Interviewer: A glutamate on a target helix faces the nanobody's CDR2 loop, within a largely helical site that mixes charged and hydrophobic residues. The target is a nucleic acid-binding protein from Verrucomicrobiales, possibly one domain of it.

The target sequence is MFILDTNHLRELTDGTVLGEKLRQRILASKTGVVTSIISADESLRGWLALIARAASPERESEAYSRLNETISILGDLVRLPYDLDAAARFQSFRKAGVRIGSKDLKIACIALEYDATVLTRNTRDFAVVPGLKMENWLD

The starting nanobody is QVQLQESGGGLVQPGGSLRLSCAASGSSISIYSMGWYRQAPGKQRELVAAISKVGNTVYADSVKGRFTISRDNAKNTVYLQMNSLKPEDTAVYYCTAFNLAQGASYWGQGTQVTVSS

The two are predicted to dock like this:
Amino acid sequence: MFILDTNHLRELTDGTVLGEKLRQRILASKTGVVTSIISADESLRGWLALIARAASPERESEAYSRLNETISILGDLVRLPYDLDAAARFQSFRKAGVRIGSKDLKIACIALEYDATVLTRNTRDFAVVPGLKMENWLD
Amino acid sequence: QVQLQESGGGLVQPGGSLRLSCAASGSSISIYSMGWYRQAPGKQRELVAAISKVGNTVYADSVKGRFTISRDNAKNTVYLQMNSLKPEDTAVYYCTAFNLAQGASYWGQGTQVTVSS
């Protein structure tokens, strides 16, 4: 099982050639590719913030278009939950001194619970998490 | 399952225009992202354009400003308007349909576009 991090999910929604290549790789893998509720939260918050700060009608219209794309893609993907087992693992890692951003650590905890490989560009940051498998499908 | 049939290819002079059509059957295209790929002789198949279920588009850099993808869900058809055609646009053009929820992709048989004086 592969789990998209927030940057991989965003690339699918940004209307880029790289995003379309990623989509093709996901379809060809035959292995389940999912995302997490953490990445859904980050992606939606990002677009809502851009809409609130839009400096022109053109920027506002584009931001709503990307929000709509994000909602459509999230509807097509399984979104793994951040449950009590993931939360307990998060607390354990913080107590052990694992230093990575809180949202990335939550994604890692979900991935470990499901024995999933994280798809990420941030392999150095994620490498501090014991036992985590990761790959980069964007570079 | 969806079947895709391309049409509208042919021979055109440089600077000319063509409109490709992709008629779908067996399923509504409303649940698919749609795309056009092309393959020139001796080259790898490459993305030309794609259009999402919600109408957002992406274009290869080589065709931006010249090509326009559109979809008509009511007619179950996807179009590629190709303007200002160049000899390097010569290829077989394939219509595609993608659905991440199903883990499915479908491809047409292709239509030849030849740009030559």
């Amino acid at each position: 099982m592969f789990i998209l991090d927030t940057n991989h999910l965003r690339e699918l929604t940004d209307g880029t050639v790289l995003g379309e290549k990623l989509r093709q790789r996901i379809l060809a893998s035959k292995t389940g590719v999912v995302t997490s509720i953490i990445s859904a939260d980050e992606s939606l918050r990002g677009w809502l913030a851009l809409i609130a700060r839009a400096a022109s009608p053109e920027r506002e219209s584009e931001a709503y278009s990307r929000l709509n794309e994000t909602i459509s893609i999230l509807g097509d993907l399984v979104r793994l939950p951040y449950d009590l087992d993931a939360a307990a693992r998060f607390q354990s890692f913080r107590k052990a001194g694992v230093r990575i951003g809180s949202k990335d650590l939550k994604i890692a905890c979900i991935a470990l619970e499901y024995d999933a490989t994280v798809l990420t560009r941030n392999t150095r940051d994620f490498a501090v998490v014991p036992g985590l498998k990761m790959e980069n499908w964007l570079d | 399952q969806v079947q895709l049939q391309e049409s509208g290819g042919g021979l055109v002079q440089p600077g000319g225009s063509l409109r490709l059509s992709c008629a779908a059957s067996g399923s509504s295209i409303s649940i698919y992202s749609m795309g056009w790929y092309r393959q020139a002789p001796g080259k790898q198949r490459e993305l030309v354009a794609a259009i999402s279920k919600v109408g957002n588009t992406v274009y290869a850099d080589s065709v931006k400003g010249r090509f326009t993808i559109s979809r008509d869900n009511a007619k179950n058809t996807v179009y590629l308007q190709m303007n200002s055609l160049k000899p390097e646009d010569t290829a077989v053009y394939y219509c595609t349909a993608f659905n991440l929820a199903q883990g499915a992709s479908y491809w047409g048989q292709g239509t030849q576009v030849t740009v030559s004086s």

Numbering runs sequentially along each chain, without an antibody scheme. What kind of evidence is there?

Designer: Every structure is predicted, and every binding outcome is inferred from those structures, never measured. Each variant is compared with the incumbent, the best design so far.

Interviewer: The binder's V54, in CDR2, rests against target N68 and E69. How does V54A bind compared with the starting design?

Designer: More weakly, by prediction. Alanine hardly reaches either residue, so it probably leaves too little side chain against that helix. Valine stays.

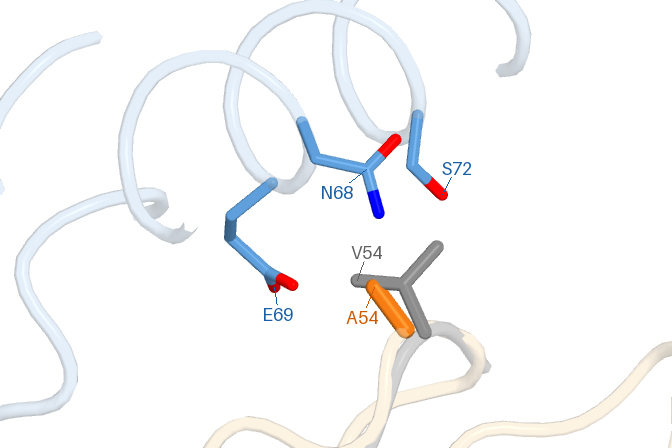
V54A beside target N68, E69 and S72, with the old side chain gray, the new one orange and target residues blue. In every panel, a dashed line is a polar contact in that particular model; the text follows the consensus of the predictions, so the two can differ.

Interviewer: In CDR3, L100 lies against target R23, I26 and L27. Is L100V a poorer binder?

Designer: Yes, it is predicted to be poorer. Valine meets the same residues, and binder S105 gains contact with target L27, but binder V58 loses target V17. The shorter side chain may fit this largely hydrophobic patch less well.

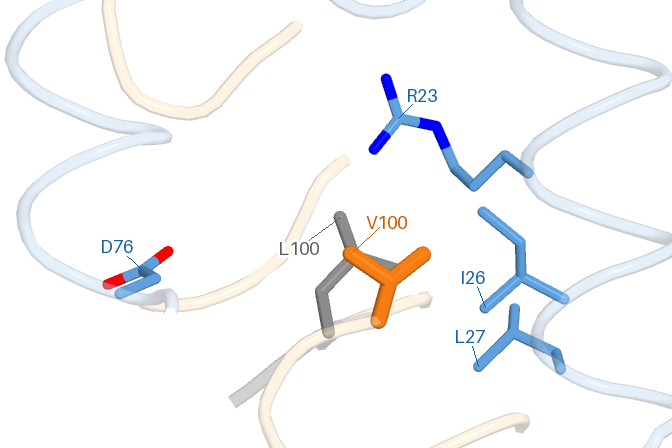
L100V with target R23, I26, L27 and D76.

Interviewer: T57 in CDR2 only grazes target G15. Does T57K strengthen binding?

Designer: No, predicted binding stays about the same. Lysine is just as peripheral, apparently finding no partner for its charge. The incumbent stands.

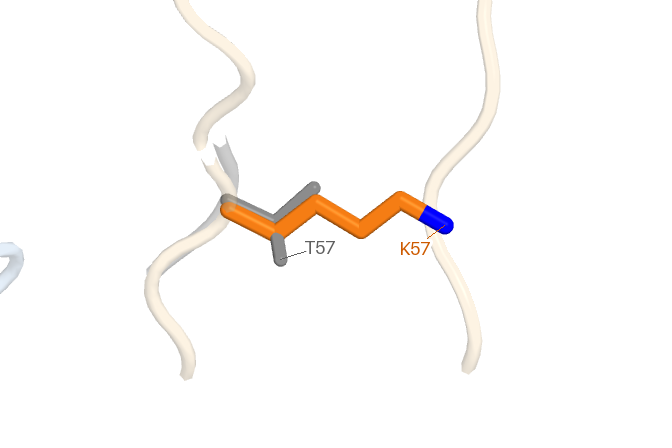
T57K, with no target residue near enough to be drawn.

Interviewer: S52, also in CDR2, hydrogen-bonds to target E69. Would S52A make the binder worse or better?

Designer: Far worse, in the model. Alanine lacks the hydroxyl and scarcely meets E69. The likely cost is depriving that carboxylate of a hydrogen-bond donor at the interface.

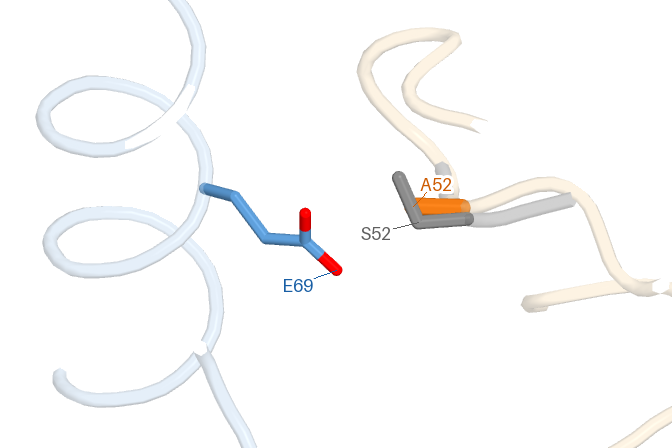
S52A facing target E69.

Interviewer: A101 in CDR3 sits against target D76. Does A101K show enhanced affinity?

Designer: Yes, predicted affinity is enhanced, and this variant becomes the incumbent. Lysine also lies against D76. A positive charge near the aspartate plausibly helps, although no salt bridge appears.

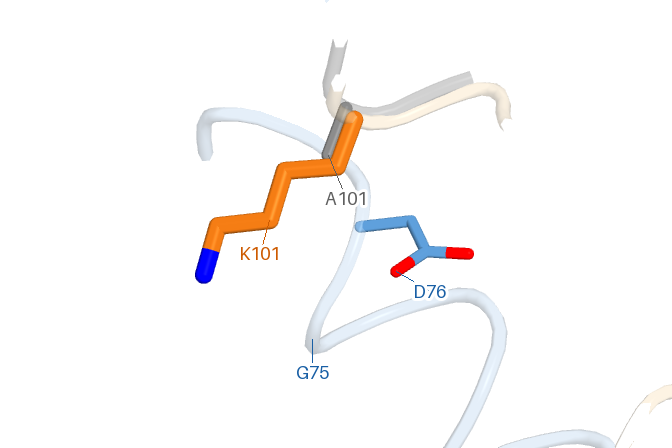
A101K beside target G75 and D76.

Interviewer: In CDR2, N56 hydrogen-bonds to target E69 and the S65 backbone, while V58 covers target G15, T16, V17 and E20. How does N56S+V58N compare?

Designer: It is predicted to bind far more weakly. Serine falls short of S65 and E69. Asparagine bonds to the G15 backbone and touches T16, but gives up V17 and E20. Binder L100 also loses target R23 and L27. The disturbance seems to spread across the interface, and neither substitution can be blamed alone.

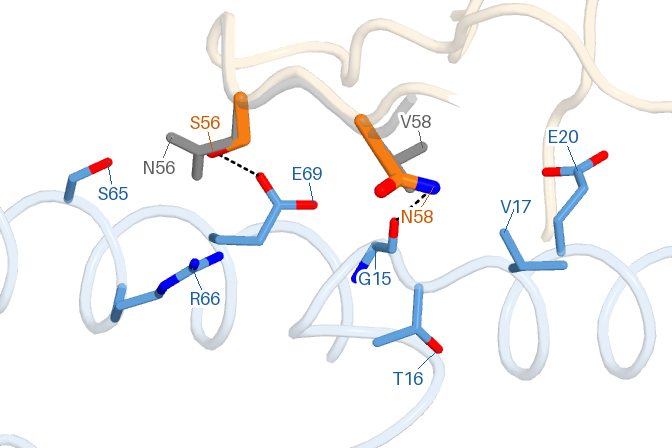
N56S+V58N with target G15, T16, V17, E20, S65, R66 and E69.

Interviewer: F98 in CDR3 contacts target R23, Q24 and L27. Is F98M a poorer binder?

Designer: No, it is modelled as a better one and takes over as incumbent. Methionine keeps those contacts, and the binder's framework residue Y37 gains a hydrogen bond to target Q24. Removing the bulky ring may let the surfaces settle together.

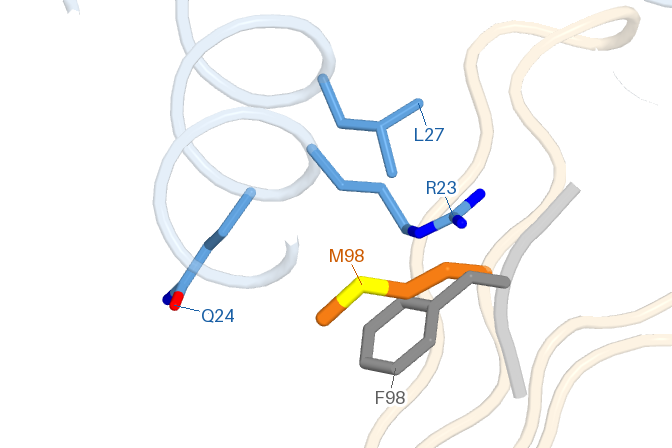
F98M against target R23, Q24 and L27.

Interviewer: Back to binder V54, against target N68 and E69. Does V54L strengthen binding?

Designer: No, computed binding is about the same, so valine remains. Leucine preserves both contacts, though hydrogen bonds disappear between binder Y37 and target Q24, and between binder N56 and the target's S65 backbone. Taken with alanine, this suggests that valine's bulk is enough.

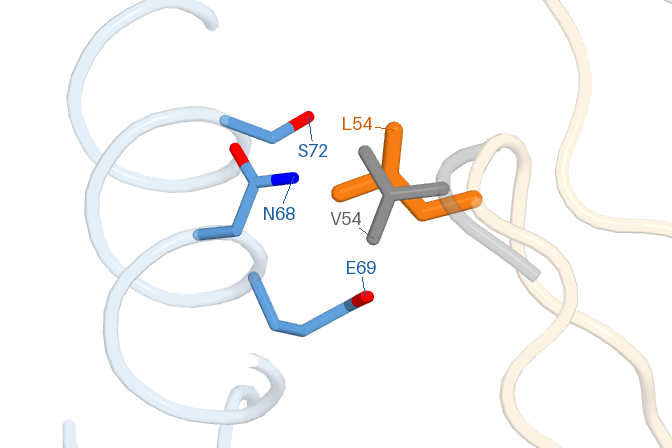
V54L beside target N68, E69 and S72.

Interviewer: Binder N56 hydrogen-bonds to target S65 and E69, while N99 in CDR3 only brushes target L27. Would N56R+N99S be worse or better?

Designer: Better, according to the prediction, and both substitutions enter the incumbent. Arginine forms a salt bridge with target E62, hydrogen-bonds to S65 and lies along R66 and E69, despite R66's like charge. S99 remains marginal. The salt bridge is an attractive explanation, but neither substitution is tested alone.

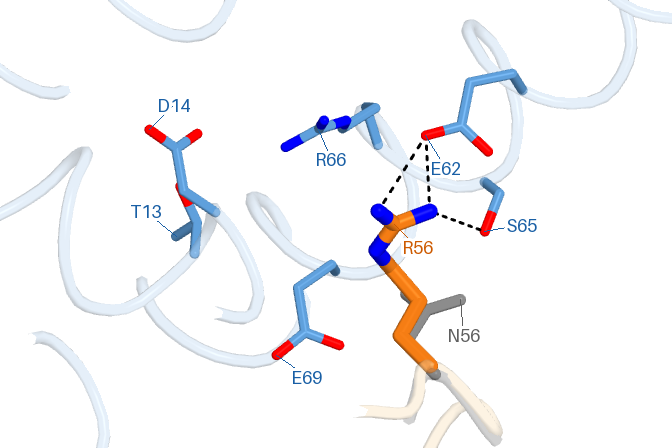
N56R with target T13, D14, E62, S65, R66 and E69.

Interviewer: The binder's M98 now contacts target R23, Q24 and L27. Does M98N show enhanced affinity?

Designer: No, predicted affinity is comparable, and methionine is kept. Asparagine loses R23, retains L27 and hydrogen-bonds to Q24. The polar bond may offset the lost packing.

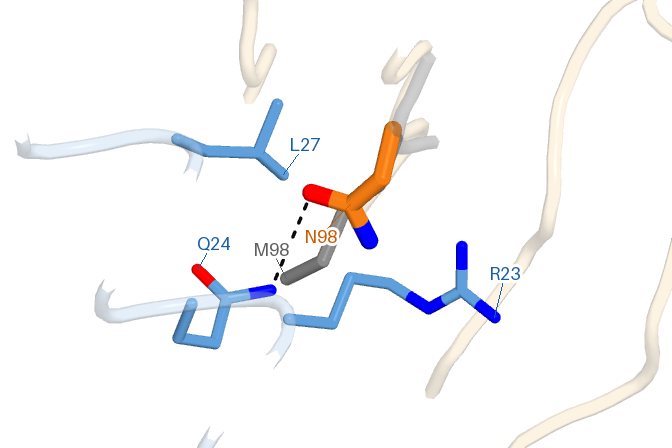
M98N against target R23, Q24 and L27.

Interviewer: Binder L100 still lies against target R23, I26 and L27. How does L100V bind in this incumbent?

Designer: Far more weakly, the model says. Valine now only skims those residues, along with target D76 and L77. Its shorter reach again seems the problem, and the larger penalty suggests that the surrounding sequence matters.

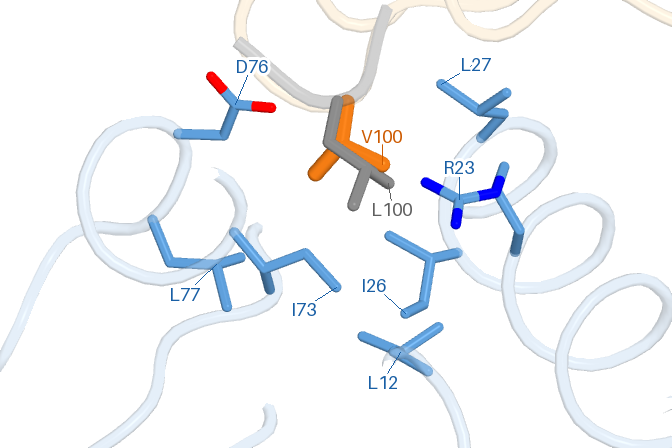
L100V among target L12, R23, I26, L27, I73, D76 and L77.

Interviewer: A104 in CDR3 makes only glancing contact with target L27. Is A104K a poorer binder?

Designer: No, it is predicted to be equivalent, and the incumbent holds. Lysine hardly engages L27 either, while binder R56 loses contact with target R66. This position probably lies too far out to contribute much.

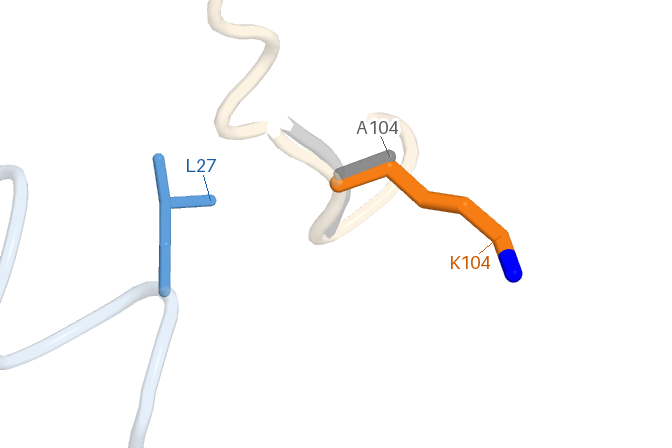
A104K near target L27.

Interviewer: Binder V58 covers target G15, T16, V17 and E20, and binder L100 meets target R23, I26 and L27. Does V58L+L100D strengthen binding?

Designer: No, predicted binding gets much weaker. The model cannot place this variant reliably, so there are no new contacts to trust. A carboxylate would suit that hydrophobic patch poorly, especially near target D76, but the larger residue at 58 could also contribute.

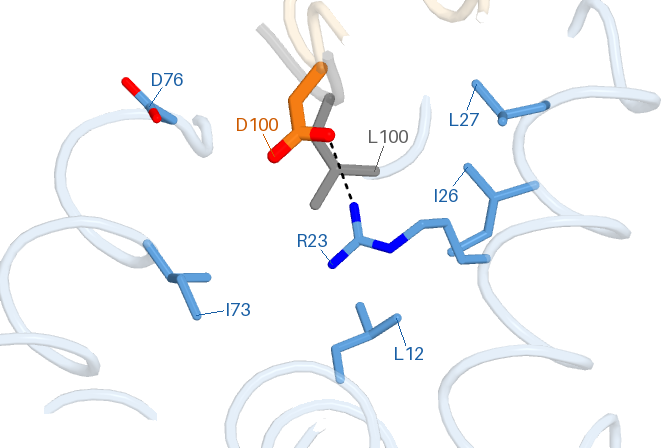
L100D among target L12, R23, I26, L27, I73 and D76.

Interviewer: K53 in CDR2 forms a salt bridge with target D76. Would K53S+L100Q, which also replaces the leucine against target R23, I26 and L27, be worse or better?

Designer: Much worse by prediction, and again the binding geometry is uncertain. Serine cannot make a salt bridge, and glutamine brings a polar amide to a hydrophobic spot. Either or both could be responsible.

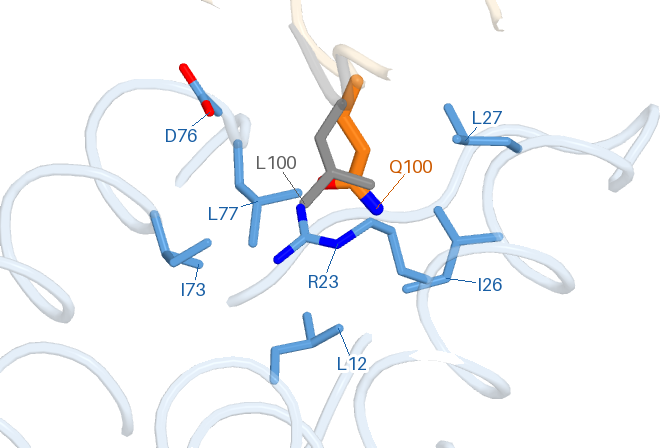
L100Q, with the variant laid onto the earlier design's pose, among target L12, R23, I26, L27, I73, D76 and L77.

Interviewer: Binder S52 hydrogen-bonds to target E69, and S105 in CDR3 sits at the fringe of target L27. Does S52G+S105R show enhanced affinity?

Designer: No, computed affinity is diminished. Glycine loses the bond to E69. Arginine lies against target Q24 and hydrogen-bonds to it, while binder M98 loses Q24 and binder R56 gains target G15. The missing hydroxyl is the likely cause, given S52A, although arginine's own effect is unresolved.

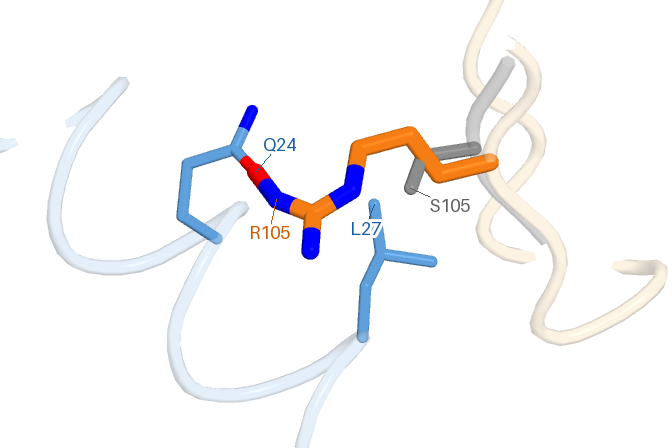
S105R beside target Q24 and L27.

Interviewer: Which design is best overall?

Designer: The incumbent carrying N56R+F98M+N99S+A101K. It is predicted to bind far better than the starting nanobody, with a confidently modelled interface.

Its sequence is QVQLQESGGGLVQPGGSLRLSCAASGSSISIYSMGWYRQAPGKQRELVAAISKVGRTVYADSVKGRFTISRDNAKNTVYLQMNSLKPEDTAVYYCTAMSLKQGASYWGQGTQVTVSS

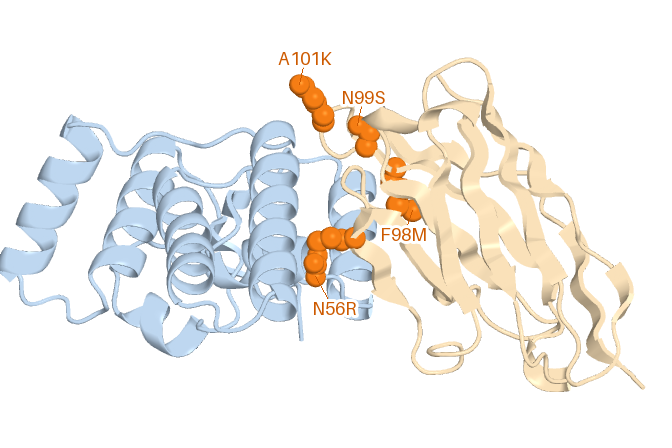
The whole final complex, with the target pale blue, the binder pale orange and side chains that differ from the start as orange spheres.

Interviewer: What does this target want from a binder?

Designer: The predictions favor a hydroxyl at binder position 52 for target E69, and leucine at 100 for target R23, I26 and L27. They also favor positive charges facing the target's acids, with K53 and K101 at D76 and R56 at E62, though only K101 is tested alone.

Binder position 54 does best with valine or leucine against target N68 and E69. At 98, methionine or asparagine suits the surface around target Q24 better than phenylalanine appears to. The best model also keeps V58 over the target's G15 and T16 loop, with framework Y37 against target Q24, and binder L47 and A50 against target E20.

The predictions argue against removing the hydroxyl at 52 or shortening the side chains at 54 and 100. Polar residues at 100 and replacements at 58 look risky, though that evidence comes only from paired substitutions. Lysines at the peripheral positions 57 and 104 bring no predicted gain, so charge seems useful only where the target offers a partner.